# Changing an antibody Fv against a Brucella TraD family protein

The target is a conjugal transfer TraD family protein from Brucella.

Target sequence: MSVKRKKDLRKKYLLGEIVVRAGLSTADRAFLLGGLLELARLLPDTAEFQRLRNRGEMAFRAKASDPHWQEEPDAAQ

Starting heavy chain (HC) and light chain (LC), each numbered sequentially: VH: QVQLQQWGAGLLKPSETLSLTCAVYGGSLSGYYWSWIRQPPGKGLEWIGEIDRSGSPDYNPSLKSRVTMSVDTSKNQFSLKVSSVTAADTAVYFCARADEPRAELDVWGKGTTVTVSS VL: QSVLTQPPSASGTPGQRVSISCSGSSSNIGDSIVWWYQQLPGTAPKLLIFRNFLRPSGVPDRFSGSKSGTSASLAISGLRSEDEADYYCAAEGDDDVLYVFGTGTKVTVL

All structures and binding outcomes here are computed predictions, and none comes from an experiment.

## Trial 1: LC P56Y + G93E

LC Pro56 has no stable contact with the target, while LC Gly93 in CDR-L3 makes a backbone hydrogen bond to target Lys7. The variant is predicted to perform far worse than the starting design, which remains the parent sequence. No reliable binding pose emerges. Glutamate may not fit where glycine sits, but neither change is tested alone.

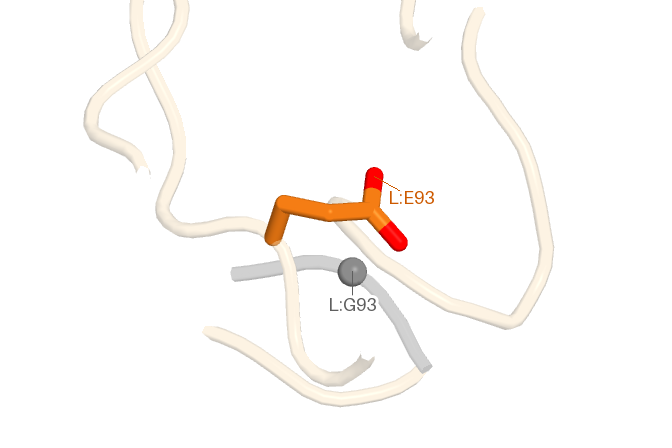
LC G93E, with the old residue gray and the new orange; target residues, blue in close-ups, are too distant to appear here. In every panel, a dashed line is a polar contact in that particular model; the text counts only contacts that most of the models share.

## Trial 2: LC P56L + L98F

LC Pro56 changes again, now alongside LC Leu98, which rests against target Val3, Lys6 and Lys7. The model suggests that affinity ends up far lower than before. The complex cannot be placed with confidence. A ring at LC 98 might crowd the target, though losing LC Pro56 could explain this trial and the previous one.

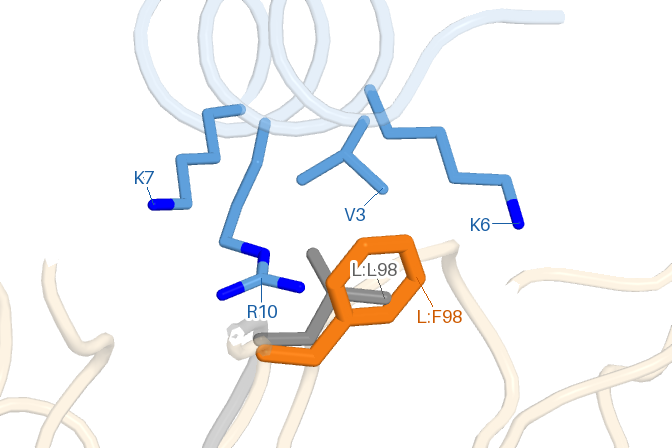
LC L98F laid onto the parent's pose, with target Val3, Lys6, Lys7 and Arg10.

## Trial 3: HC A103G

HC Ala103 in CDR-H3 lies against target Arg10. Predicted binding after the change is better than that of the parent sequence, so A103G is carried forward.

Glycine only grazes target Arg10, but the backbones of HC Pro101 and Arg102 now hydrogen-bond to that arginine, and LC Trp35 packs against it. Removing the methyl group probably lets the loop settle around Arg10, whose guanidinium group is a good partner for backbone carbonyls.

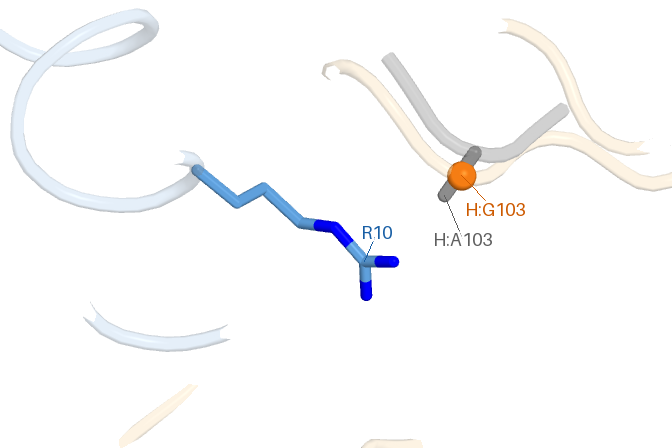
HC A103G beside target Arg10.

## Trial 4: LC R51F

LC Arg51 in CDR-L2 touches target Leu14 and forms a salt bridge with target Glu17. The variant is predicted to perform on par with the parent sequence and is not kept. The pose shifts, with phenylalanine against target Tyr13 and Leu14. The added nonpolar contact may offset losing the salt bridge and the CDR-H3 backbone bonds to target Arg10.

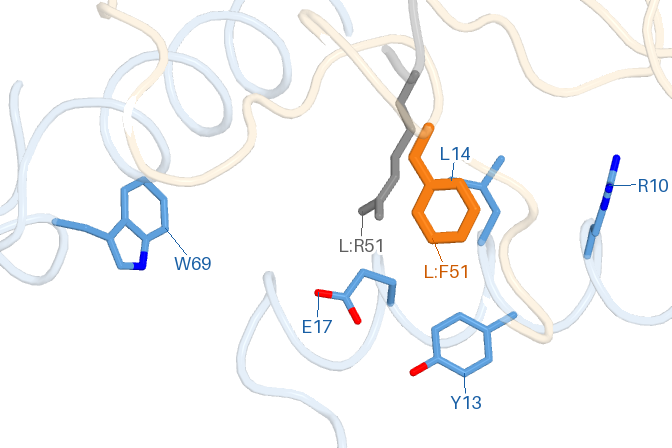
LC R51F with target Arg10, Tyr13, Leu14, Glu17 and Trp69.

## Trial 5: HC G103V + LC I33S

HC Gly103 brushes target Arg10, and LC Ile33 in CDR-L1 covers target Leu14. The model suggests that these changes lower affinity. Serine lets go of Leu14, and the CDR-H3 backbone bonds to Arg10 disappear, although HC Glu50 gains a salt bridge to it. Valine plausibly undoes what glycine allowed, but the lost hydrophobic contact may matter too.

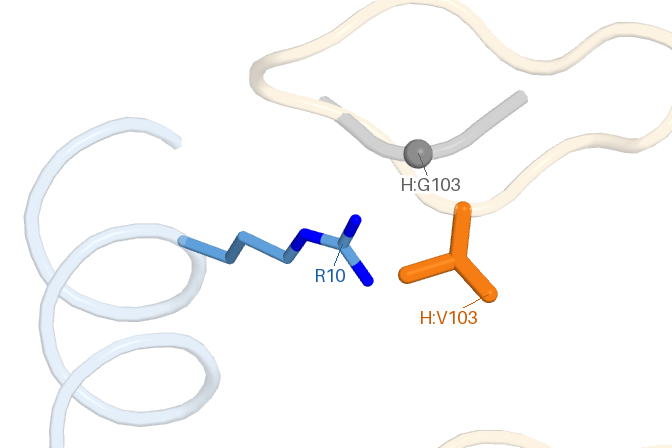
HC G103V beside target Arg10.

## Trial 6: HC R102W

HC Arg102 bonds to target Arg10 through its backbone, packs and hydrogen-bonds with target Tyr13, and forms salt bridges with target Glu17 and Glu72. With tryptophan, computed binding is worse than that of the parent sequence.

The pose moves, putting the indole against target Lys7, Arg10 and Lys11. HC Tyr33 loses target Lys6, and LC Arg51 approaches the like-charged target Arg10. The ring seems too bulky for the original site.

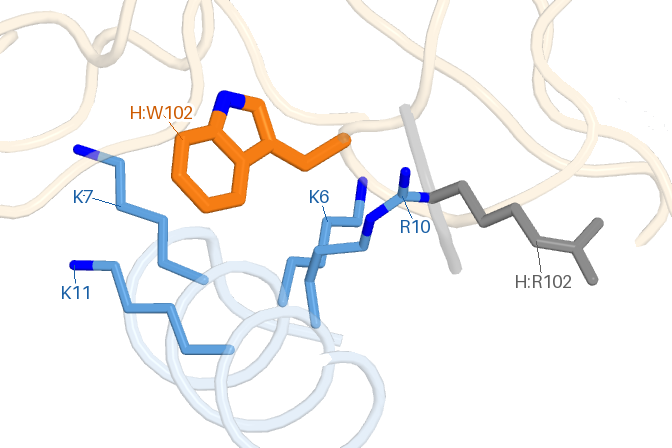
HC R102W, with the old binder laid onto the new pose, near target Lys6, Lys7, Arg10 and Lys11.

## Trial 7: LC N52D

LC Asn52 in CDR-L2 makes no lasting target contact. The variant is expected to perform about as well as the parent sequence, which stays in place. Aspartate does not engage the target either, and small shifts elsewhere, including a lost bond from LC Tyr99 to target Arg10, appear to have little net effect.

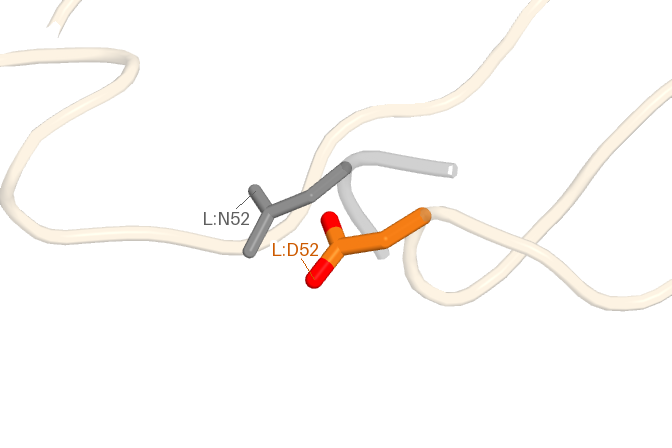
LC N52D, with no target residue near enough to draw.

## Trial 8: HC Y32V + R97G

Neither HC Tyr32 in CDR-H1 nor HC Arg97 at the base of CDR-H3 steadily touches the target. The model puts affinity far lower than before. It finds no dependable pose, so contacts cannot explain the drop. One or both residues may support the shape of the binding loops.

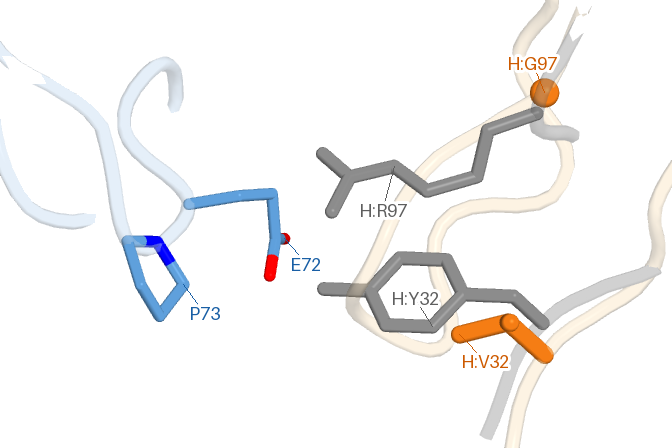
HC Y32V + R97G laid onto the parent's pose, with target Glu72 and Pro73.

## Trial 9: LC I33V + R51E

LC Ile33 and Arg51 both touch target Leu14, and the arginine pairs with target Glu17. Predicted binding is better than that of the parent sequence, and both changes are kept.

The new residues still touch Leu14, but LC Glu51 sits near the like-charged Glu17, and hydrogen bonds from HC Arg102 to target Tyr13 and LC Tyr99 to target Arg10 are lost. These contacts do not explain the gain, and neither change can be credited alone.

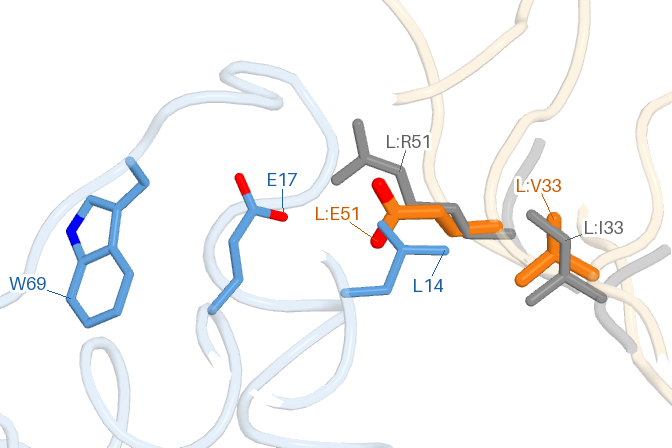
LC I33V + R51E with target Leu14, Glu17 and Trp69.

## Trial 10: LC N52D

This change returns on the new parent sequence, where LC Asn52 still lacks a steady partner. The variant is predicted to perform on par with the parent and is not adopted. No contacts change, suggesting that the target is indifferent to this extra charge.

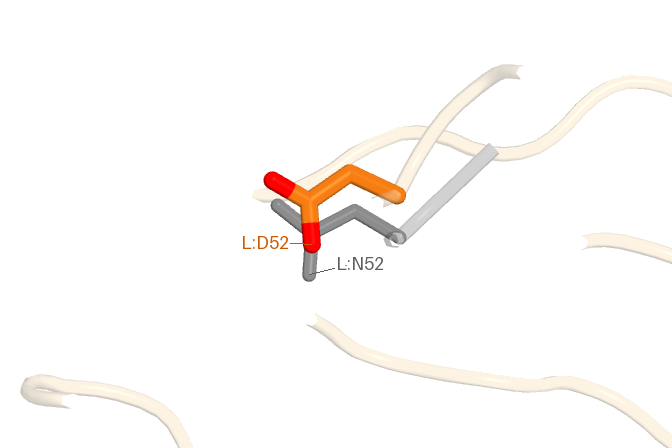
LC N52D, again with no target residue in drawing range.

## Trial 11: LC V33I + L98G

LC Val33 touches target Leu14, and LC Leu98 lies against target Val3 and Lys7. The model suggests that affinity falls.

Isoleucine keeps the Leu14 contact, but glycine hardly reaches Val3. Target Lys7 trades its backbone bonds with LC Asp95 and Val97 for contacts with LC Ser27 and Asp31, and LC Trp35 leaves target Arg10. Leucine may anchor CDR-L3, although the reversion at LC 33 could share the blame.

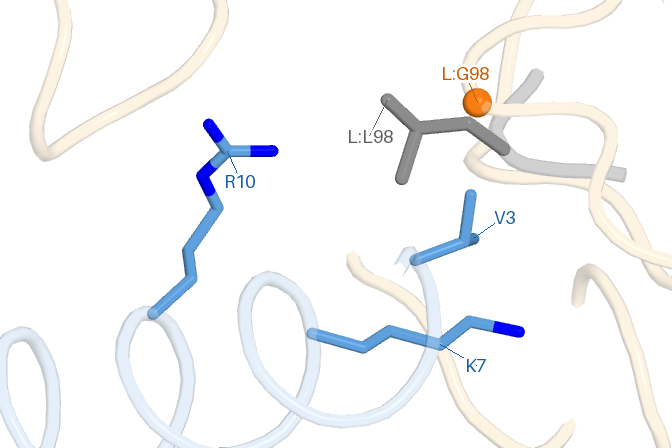
LC L98G with target Val3, Lys7 and Arg10.

## Trial 12: LC E92Q

LC Glu92 in CDR-L3 contacts target Lys7 and forms a salt bridge with target Arg10. Modelled binding matches that of the parent sequence, so glutamate stays. Glutamine keeps the packing and loses the bridge, while LC Leu98 picks up target Lys6. The charge seems dispensable, perhaps because Arg10 has other partners.

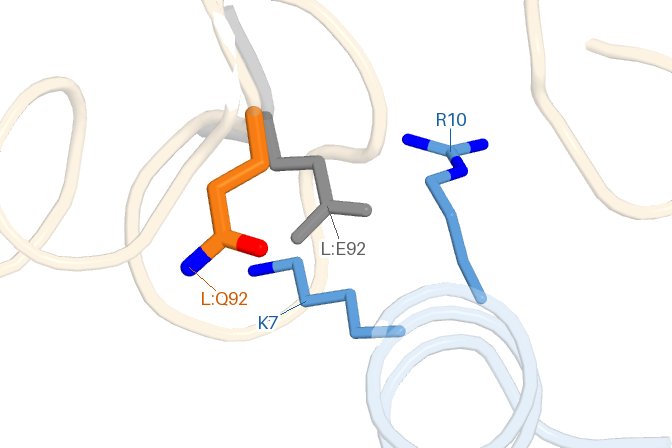
LC E92Q with target Lys7 and Arg10.

## Trial 13: LC E51L

LC Glu51 touches target Leu14 and lies near target Glu17. The variant is predicted to perform worse than the parent sequence. Leucine keeps the Leu14 contact and removes the apparent repulsion, while HC Arg102 loses its salt bridge to Glu17. Since phenylalanine brought no gain earlier, hydrophobicity alone seems insufficient here. An acid may better suit this largely basic stretch of the target.

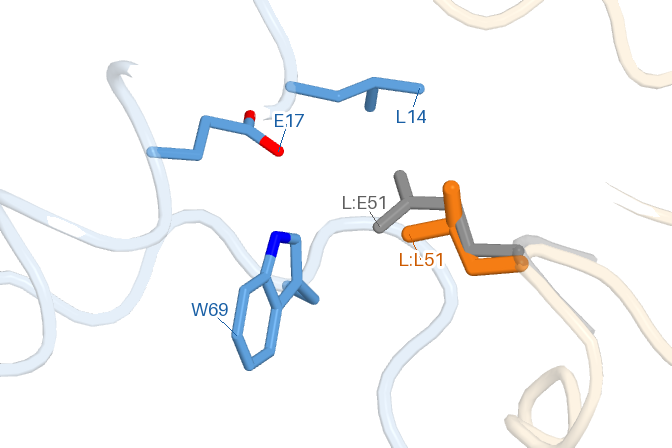
LC E51L with target Leu14, Glu17 and Trp69.

## Trial 14: HC R102A

HC Arg102 has a backbone bond to target Arg10, packing with target Tyr13 and a salt bridge to target Glu17. The model leaves affinity about where it was, and arginine is retained. Alanine preserves everything except the bridge. That suggests the backbone and nearby packing matter most, and that the lost bridge alone does not explain trial 13.

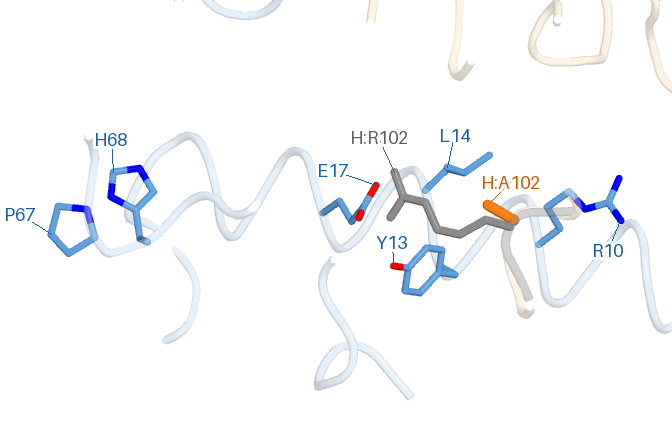
HC R102A with target Arg10, Tyr13, Leu14, Glu17, Pro67 and His68.

## Trial 15: LC L54A

LC Leu54 in CDR-L2 leans on target Phe60. Computed binding after the change is better than that of the parent sequence, and L54A is carried forward.

Alanine scarcely touches Phe60, but LC Glu51 moves from target Leu14 onto that ring, and HC Arg102 gains contact with target Leu14 and Pro67. The smaller side chain probably gives neighbouring residues room to fit more closely.

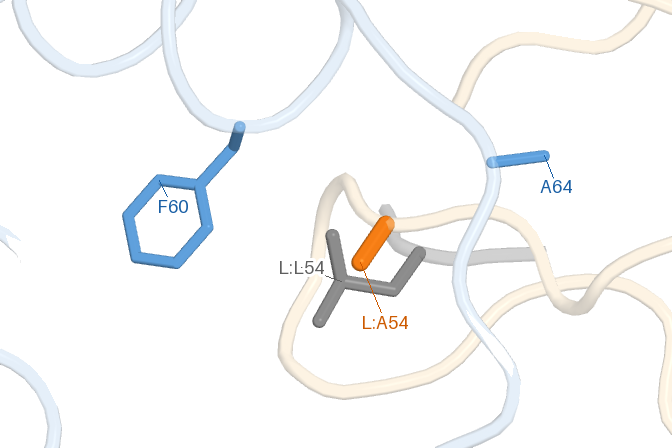
LC L54A with target Phe60 and Ala64.

## Trial 16: HC E104M

HC Glu104 in CDR-H3 sits against target Pro67. The variant is expected to perform worse than the parent sequence. Methionine finds no stable partner, LC Glu51 slips from target Phe60 back to Leu14, HC Arg102 loses target Leu14, and LC Phe53 loses target Arg61. Glutamate may help hold the arrangement gained in trial 15.

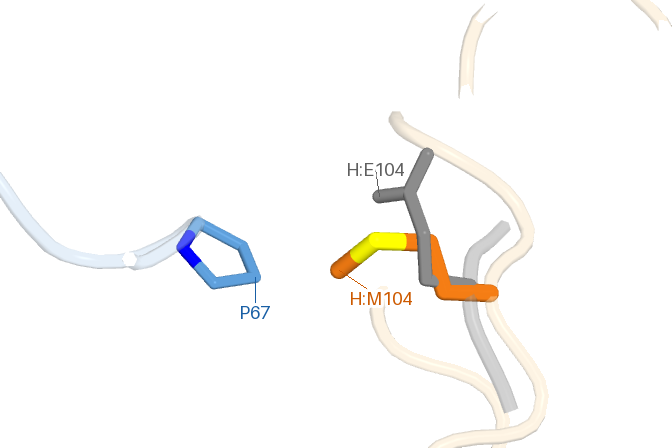
HC E104M beside target Pro67.

## Trial 17: HC R102Y

HC Arg102 now touches target Tyr13, Leu14 and Pro67, besides bonding to target Arg10 and Glu17. The model suggests that tyrosine lowers affinity.

Tyrosine keeps the backbone bond, hydrogen-bonds to Glu17 and reaches target His68, but gives up Pro67. LC Glu51 loses target Phe60, and LC Tyr99 loses its bond to target Arg10. As with tryptophan, a large ring seems to disturb the surrounding fit.

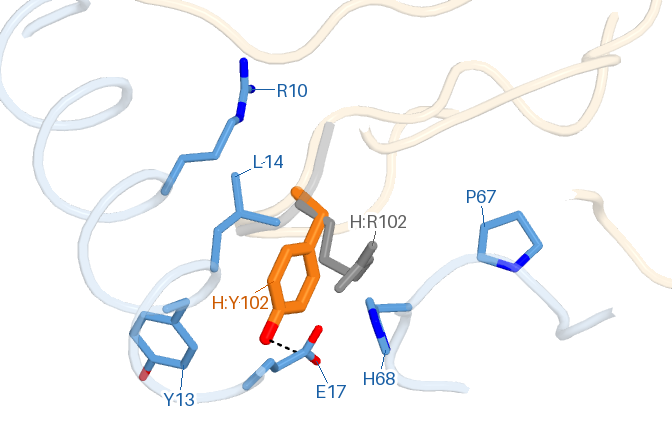
HC R102Y with target Arg10, Tyr13, Leu14, Glu17, Pro67 and His68.

## The final design and what the target wants

The best design carries HC A103G + LC I33V + LC R51E + LC L54A. It is predicted to bind far better than the start, with a confidently modelled interface.

Final sequence: VH: QVQLQQWGAGLLKPSETLSLTCAVYGGSLSGYYWSWIRQPPGKGLEWIGEIDRSGSPDYNPSLKSRVTMSVDTSKNQFSLKVSSVTAADTAVYFCARADEPRGELDVWGKGTTVTVSS VL: QSVLTQPPSASGTPGQRVSISCSGSSSNIGDSVVWWYQQLPGTAPKLLIFENFARPSGVPDRFSGSKSGTSASLAISGLRSEDEADYYCAAEGDDDVLYVFGTGTKVTVL

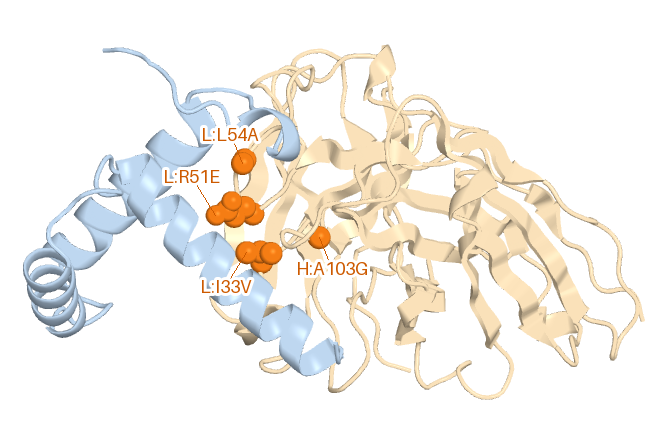
The final complex, with the target pale blue, the binder pale orange and side chains that differ from the start as orange spheres.

The predictions favor acids and backbone hydrogen bonds around the target's basic N-terminal helix. HC Glu50 and Asp58 pair with target Lys6, LC Asp31 pairs with target Lys11, and the CDR-L3 backbone holds target Lys7, with LC Leu98 packed alongside. Target Arg10 is best served by glycine at HC 103, accompanied by CDR-H3 backbone bonds and the ring of LC Trp35.

Around target Leu14 and Phe60, they favor valine at LC 33 together with glutamate at LC 51, and a small residue at LC 54. LC Phe53 supplies aromatic packing, and HC Glu104 meets target Pro67. HC 102 accepts arginine or alanine, and its salt bridge looks optional, as does that of LC Glu92.

The predictions disfavor large aromatics at HC 102, methionine at HC 104 and leucine in place of LC Glu51. Changes at HC Tyr32 and Arg97 or LC Pro56, Gly93 and Leu98 also look risky, though that evidence comes only from paired changes.